# Editing a minibinder against a Porphyromonas DUF3256 family protein

Target sequence: MRRILLYITALGLSLVAMAQSDNMRQLFLGMPQQVVPVLTKEARAQLVDNFDKWQKGEAPAEVRNSFNGYSAITALSDDFAEVKLDTQTSLQMRRLYLDRKSYLIGLIFTSKVVPEQSVLALYDQEWKRMPEEKYFQHPEVADFFSDPAQIQLNSTKKILSTIGALSYRYSWVEGSDVLKIEVTSFEEPMTQSLYPEATKWFKASGVLYQWQLGQLRKER

Starting binder: MSRRLRRKIRRRSSSAEKRILRPILRIVERNGVSADFVDDFLDSDDDDDPFNLFIDIVLALVRRR

Predicted structure:
């Protein structure tokens, strides 16, 4: 059934998918360079070209970048794009529809420089910066805990006070309008050695947000 | 050292902006980055967008490695 649905949608969506894939492709190619300065117009064009060749089995997706390595588009669909900028940094883009014709762009830049940290920005479809607080509220620390009683413990509170500001990984969940947020502050070997109990505090799923009615709405 | 970055963080009223700016400070401190390195980005970055500043600093660190 899923294969038949994909075949029928592929035929009916060939023109729409090309237009929407072209639209996401055009959105990426049209990104102002100041958003991610290493992604020059030339670099973005080469990334798209190599991705297209890679999909045909004709070439690797990787493009030599200007900072000692390789970049590659790792996903490109109607509403999502992902770029591995190098071994330690990545970019995700997702369309977040306001209605059938207008959307926001949810851009996530992730650094794996320890501790892993993501930053989120929202743009309109003309690449104008939007205020995130209108569309999204970051979770409370308690929202990440599997057991609500755990954060009530004085030992937990002391560790959190010692760590201070937490670090977080953001990601768009593949094939969906779901934003996942995970605490990364305790993923370092030194922190794991000092606070081994913290590895068990957090929900394995992280905190999830669904894009609904023009906002990211927390699922829990 | 990085007084300009710390002042920028204190002057920002949005918790969303501070959530981006504080990780910049952490990355700078953890990687032994000089005040001159950070001040160069603060001077040359006309876009007061913390998102862009985070990207610029991280990518510059990756380039140096």
């Amino acid at each position: 059934m899923r294969r038949i649905l994909l075949y029928i949608t592929a035929l009916g969506l060939s023109l729409v998918a090309m237009a929407q894939s072209d639209n996401m492709r055009q959105l990426f190619l049209g990104m102002p360079q100041q958003v991610v300065p290493v992604l020059t117009k030339e670099a973005r064009a080469q990334l798209v070209d190599n991705f297209d060749k890679w999909q045909k089995g004709e070439a690797p997706a990787e493009v030599r970048n200007s900072f000692n390595g390789y970049s590659a588009i790792t996903a490109l669909s109607d509403d999502f794009a992902e770029v591995k900028l190098d071994t330690q940094t990545s970019l995700q883009m997702r369309r977040l529809y306001l209605d059938r014709k207008s959307y926001l762009i949810g851009l996530i830049f992730t650094s794996k420089v320890v501790p892993e940290q993501s930053v989120l920005a929202l743009y309109d479809q003309e690449w104008k910066r939007m205020p995130e607080e209108k569309y999204f509220q970051h979770p409370e620390v308690a929202d990440f805990f599997s057991d609500p009683a755990q954060i009530q413990l004085n030992s937990t509170k002391k560790i959190l006070s010692t760590i201070g500001a937490l670090s977080y990984r953001y990601s768009w969940v593949e094939g969906s309008d779901v934003l996942k947020i995970e605490v990364t502050s305790f993923e370092e070997p030194m922190t794991q050695s000092l606070y081994p109990e913290a590895t068990k505090w957090f929900k394995a799923s992280g905190v999830l947000y669904q894009w609904q009615l023009g906002q990211l709405r927390k699922e829990r | 050292m990085s007084r300009r970055l710390r002042r920028k963080i204190r002057r920002r009223s949005s918790s969303a902006e501070k959530r981006i700016l504080r990780p910049i400070l952490r990355i700078v401190e953890r990687n032994g980055v000089s005040a001159d390195f950070v001040d160069d980005f603060l001077d040359s970055d006309d876009d007061d967008d913390p998102f862009n500043l985070f990207i610029d600093i991280v990518l510059a660190l990756v380039r140096r490695r």

Every structure and binding effect described here was computed, not measured.

## Phenylalanine 51 to leucine

With leucine at position 51, the binder was predicted to bind worse, so phenylalanine stayed. From the binder's fourth helix, Phe51 had touched the target's Leu107, Phe109, Val119, Leu120 and Ala121. Leucine reached only Val119 and Ala121, suggesting that it was too small for this hydrophobic patch.

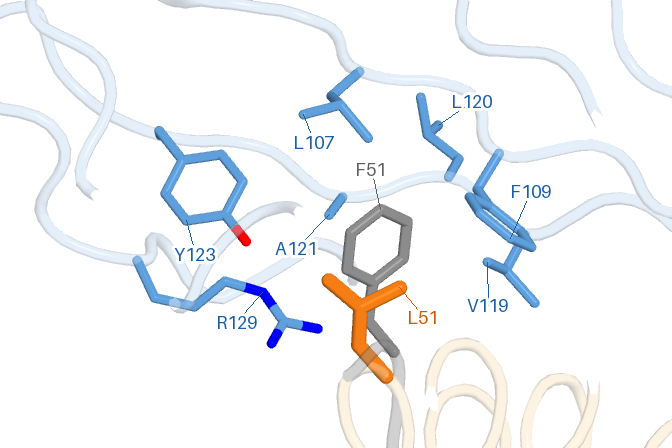
Phenylalanine 51 (gray) to leucine (orange), with target residues including Leu107, Phe109 and Val119 in blue. Here and below, any dashes link polar atoms that lie close in one sampled model; a bond that most other predictions lack is treated as absent in the text.

## Arginine 19 to histidine, proline 23 to isoleucine, isoleucine 55 to glutamine

This candidate was predicted to bind better and became the parent sequence. Gln55 stayed against the target's Phe109 and added a hydrogen bond to its Val35 backbone, while His19 only grazed target His138. Ile23 touched target Gln117 as proline had, but may have suited the binder's second helix better. No single edit could be credited.

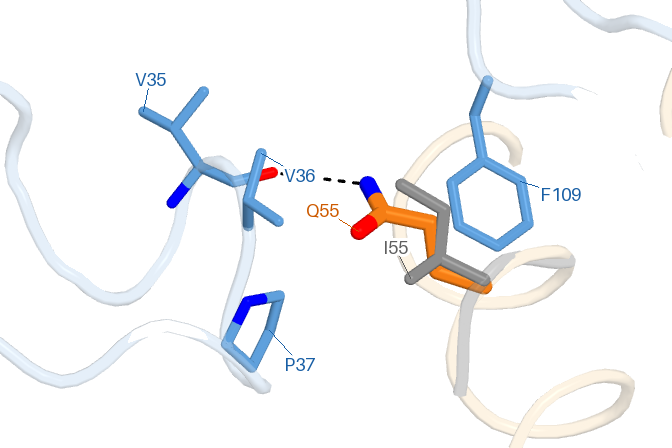
Isoleucine 55 to glutamine, beside target Val35 and Phe109.

## Isoleucine 20 to valine, aspartate 56 to phenylalanine

Predicted binding was about the same, and neither edit was kept. Valine preserved the contact with target Val119. Phe56 settled against the target's Pro37 and Phe67, where aspartate had only brushed Pro37, but the added contact brought no evident benefit.

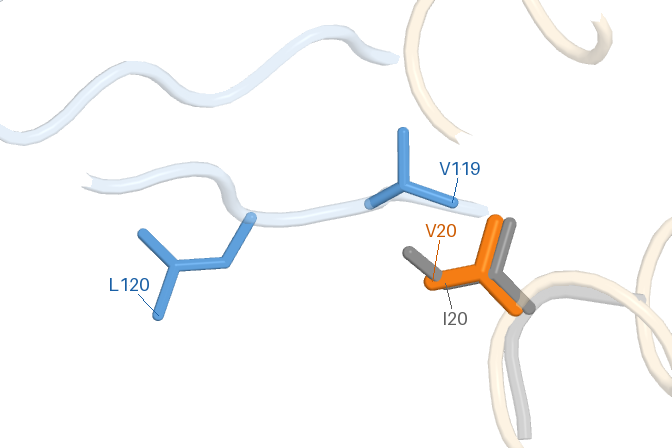
Isoleucine 20 to valine, near target Val119 and Leu120.

## Glutamine 55 to arginine, valine 58 to tryptophan

The pair was predicted to bind far worse and was dropped. Arg55 left target Phe109 and moved its hydrogen bond to the target's Gln34 backbone. Trp58 retained valine's contacts and added the target's Thr89 and Val113. Elsewhere, binder Ser14 and Arg26 lost hydrogen bonds, so the bulkier side chains may have disturbed the overall fit.

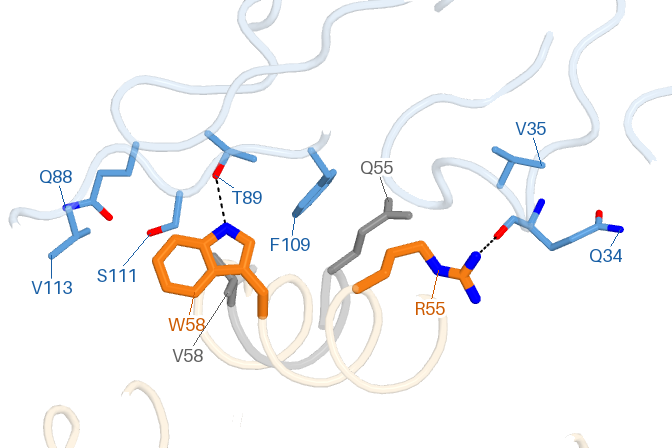
Glutamine 55 to arginine and valine 58 to tryptophan, with target Gln34, Thr89 and Phe109.

## Serine 15 to glycine, phenylalanine 54 to isoleucine, glutamine 55 to histidine

Predicted to bind far worse, this candidate was also set aside. It could not be placed reliably on the target, leaving its contacts unknown. Binder Phe54 had rested against the target's Phe109, Ser111, Gln117 and Val119, so losing its ring was a plausible cause, though the other edits may have contributed.

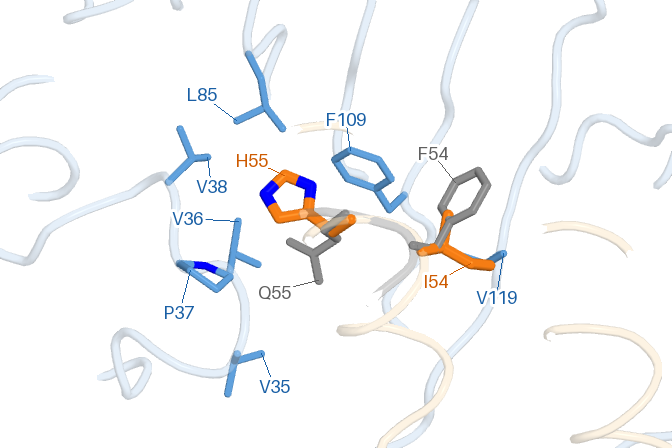
Glutamine 55 to histidine and phenylalanine 54 to isoleucine, overlaid on the parent's pose near target Val35, Phe109 and Val119.

## Arginine 63 to aspartate

Reversing this charge left predicted binding essentially unchanged, and arginine was retained. Arg63 had leaned on target Phe67, whereas aspartate only skimmed it and neighboring Asn68. This contact near the binder's end apparently mattered little.

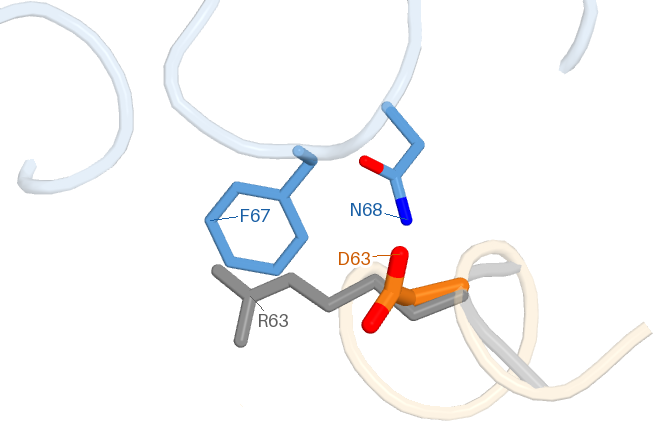
Arginine 63 to aspartate, beside target Phe67 and Asn68.

## Arginine 26 to glutamate, glutamine 55 to leucine

With these edits the binder was predicted to bind far worse, so the parent sequence stood. Arg26 had hydrogen-bonded to target Gln117, and Gln55 to the target's Val35 backbone. Glutamate reversed a charge and leucine removed a polar group, but no dependable complex emerged to show which mattered.

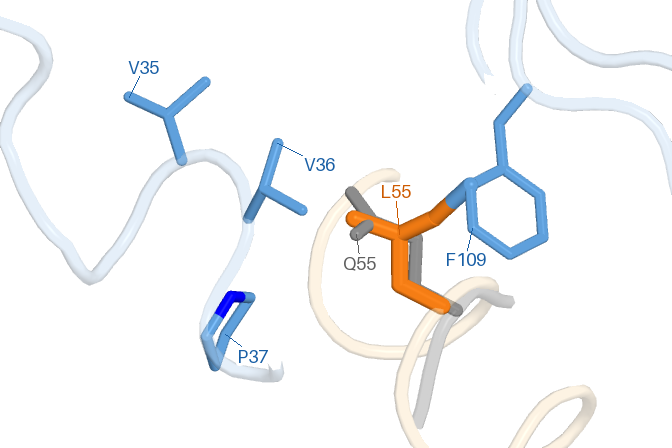
Glutamine 55 to leucine, near target Val35, Pro37 and Phe109.

## Valine 62 to glycine

The glycine candidate was predicted to bind about as well as the parent sequence and was not adopted. Packing against target Gln88 faded to a light touch, and binder Phe54 and Arg63 lost contact with target Ser111 and Phe67, respectively. These contacts seemed dispensable.

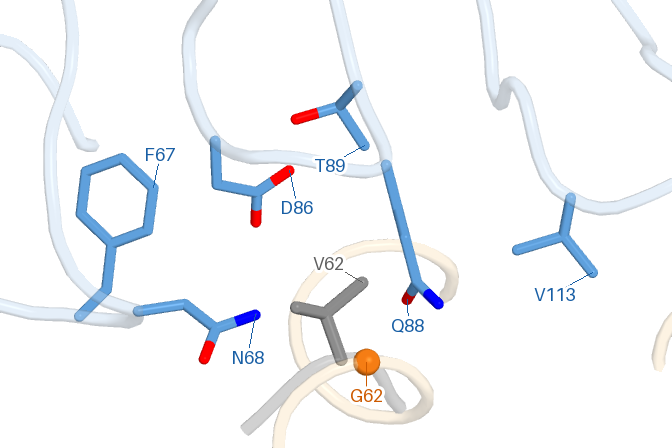
Valine 62 to glycine, with target Phe67, Asn68 and Gln88.

## Glutamate 17 to proline, phenylalanine 54 to isoleucine, leucine 59 to methionine

This combination was predicted to bind far worse and was discarded. Its position on the target was uncertain. The binder again lacked the Phe54 ring, but it had also lost Leu59, which touched the target's Val38 and Thr89. Glu17 had made no steady contact, although proline there could have strained the binder's helix.

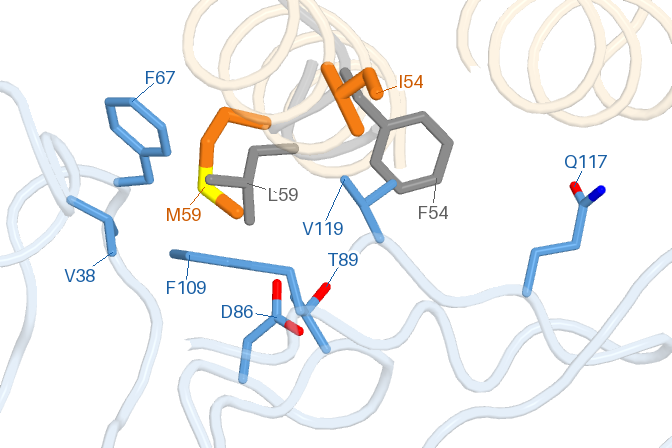
Leucine 59 to methionine and phenylalanine 54 to isoleucine, among target Val38, Thr89, Phe109 and Val119.

## Isoleucine 27 to phenylalanine

Phenylalanine at position 27 gave a candidate predicted to bind better, and the edit was carried forward. Ile27 had no lasting contact with the target, while the longer aromatic side chain reached its Val113. Binder Ile23 also gained contact with target Val119. The added hydrophobic packing probably outweighed the lost hydrogen bond between binder Arg26 and target Gln117.

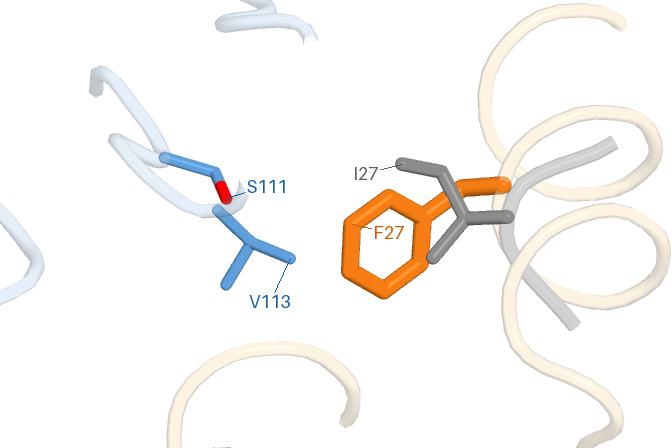
Isoleucine 27 to phenylalanine, beside target Ser111 and Val113.

## Arginine 30 to valine, phenylalanine 51 to lysine, phenylalanine 54 to methionine

The resulting binder was predicted to bind far worse, and none of the edits survived. No convincing bound structure was found. Both rings that had covered the target's Phe109 and Val119 were gone, and charged lysine was probably a poor match for that oily surface. Valine also could not reproduce Arg30's hydrogen bond to the target's Ala165 backbone.

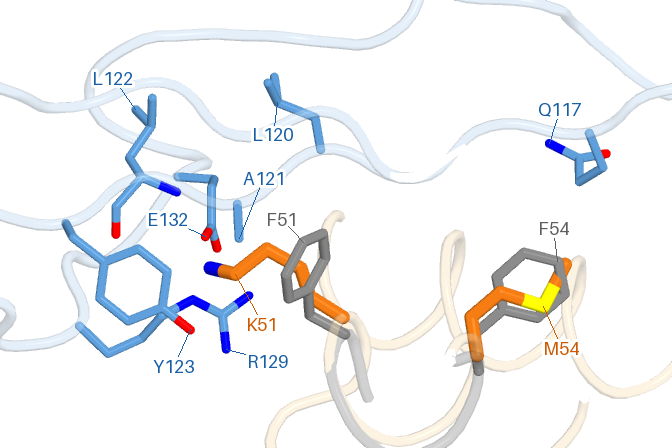
Phenylalanine 51 to lysine and phenylalanine 54 to methionine, overlaid on the parent's pose near target Gln117, Leu120 and Ala121.

## Alanine 16 to asparagine, phenylalanine 54 to arginine

Predicted binding was far worse, leaving the parent sequence in place. The candidate had no trustworthy placement. Arginine would have brought a charge to where Phe54 met the target's Phe109 and Val119, a likely penalty, though replacing the small Ala16 against target Glu133 may also have hurt.

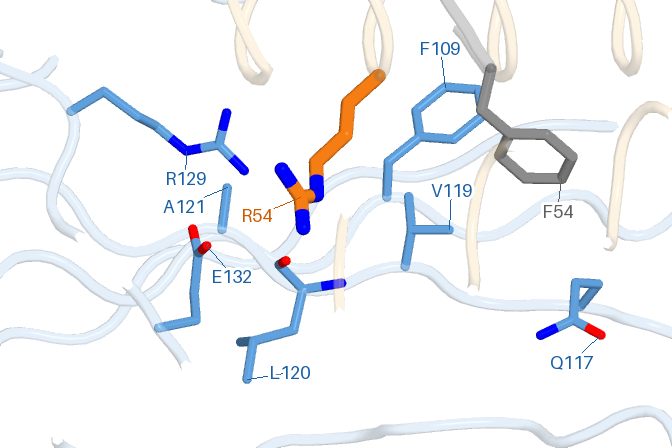
Phenylalanine 54 to arginine, overlaid on the parent's pose near target Phe109, Gln117 and Val119.

## Histidine 19 to arginine, glutamine 55 to valine

This pair was predicted to bind better, and both edits entered the parent sequence. Like histidine, the restored Arg19 lay against the target's His138, but its long, positive side chain also formed a salt bridge with target Glu132 and a hydrogen bond to target Tyr170. Val55 stayed on target Phe109 without glutamine's hydrogen bond to the Val35 backbone, suggesting that bond was not essential. Either edit, or both, could have supplied the gain.

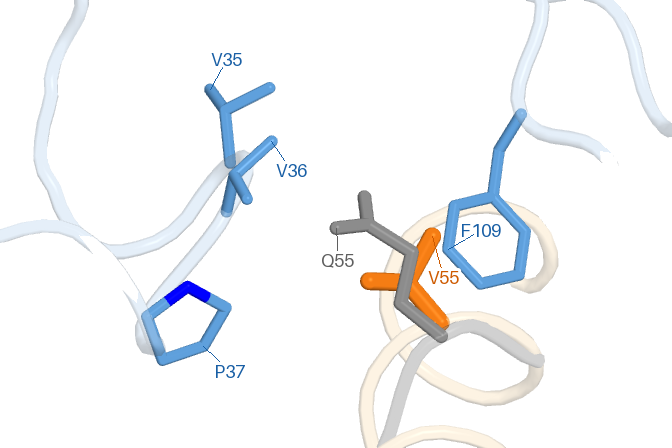
Glutamine 55 to valine, with target Val35, Pro37 and Phe109.

## Isoleucine 20 to tyrosine, valine 55 to proline

The candidate was predicted to bind far worse and went no further. Ile20 and Val55 had touched target Val119 and Phe109, respectively, but their replacements could not be located with confidence. Tyrosine may have been too bulky, and proline, which lacks a backbone amide hydrogen, may have disrupted the binder's fourth helix.

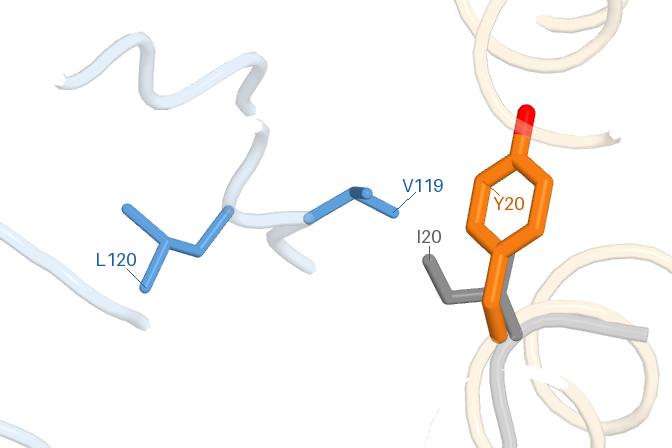
Isoleucine 20 to tyrosine, near target Val119 and Leu120.

## Isoleucine 20 to glutamate, isoleucine 23 to proline

Replacing both isoleucines produced a binder predicted to bind far worse, so both were retained. Neither new residue touched target Val119, and Glu20 sat close to target Glu132, where like charges probably repelled. Pro23 made a backbone hydrogen bond to target Gln117 but may have bent its own helix. Binder Ser14 and Ala16 also lost their hold on target Glu133.

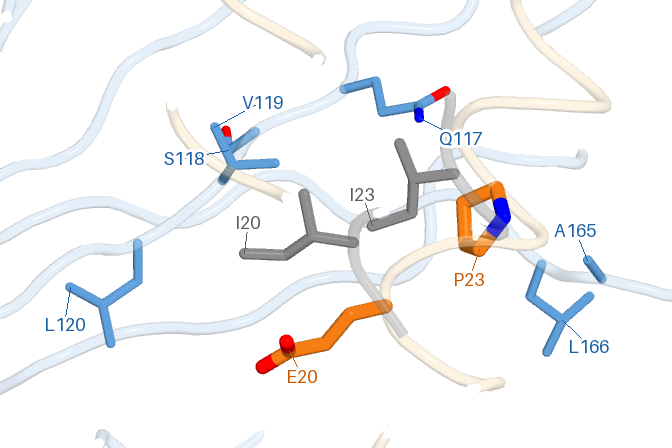
Isoleucine 23 to proline and isoleucine 20 to glutamate, with target Gln117, Val119 and Leu120.

## The final design

The best design overall was: MSRRLRRKIRRRSSSAEKRILRIILRFVERNGVSADFVDDFLDSDDDDDPFNLFVDIVLALVRRR

It was predicted to bind far better than the starting binder, with a confidently modelled interface. It carried proline 23 to isoleucine, isoleucine 27 to phenylalanine and isoleucine 55 to valine, while position 19 had returned to arginine.

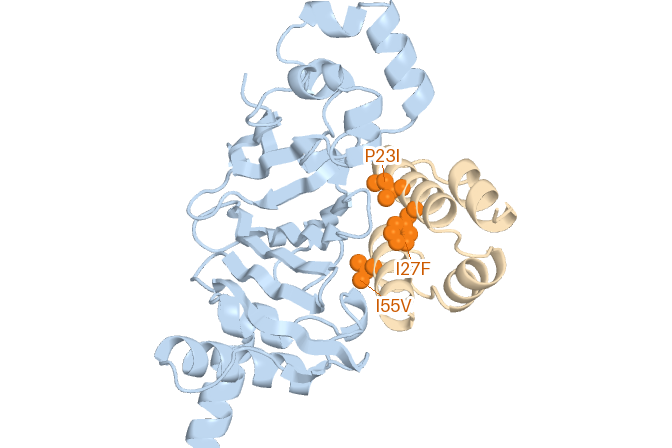
The final complex, with the target pale blue, the binder pale orange and side chains that differ from the start as orange spheres.

## What this target wants from a binder

The predictions favored hydrophobic coverage of the target's strands around Phe109 and Val119. On the binder's fourth helix, aromatic Phe51 outperformed leucine, and every candidate lacking Phe54 fared far worse, although each carried other edits. Compact Val55 and Val58, together with Leu59, completed that face. Binder positions 56, 62 and 63 tolerated the changes tried.

On the binder's second helix, the favored residues were isoleucine or valine at 20, isoleucine at 23 and phenylalanine at 27, the only gain traced to a single edit. Polar contacts bordered this core, with binder Arg19 meeting target Glu132 and binder residues 14 to 16 meeting target Glu133.

The predictions argued against shrinking binder Phe51. Less certainly, because those edits came in combinations, they disfavored charges at binder positions 20, 51, 54 and 55, glutamate at 26, tryptophan at 58, and proline within either contacting helix.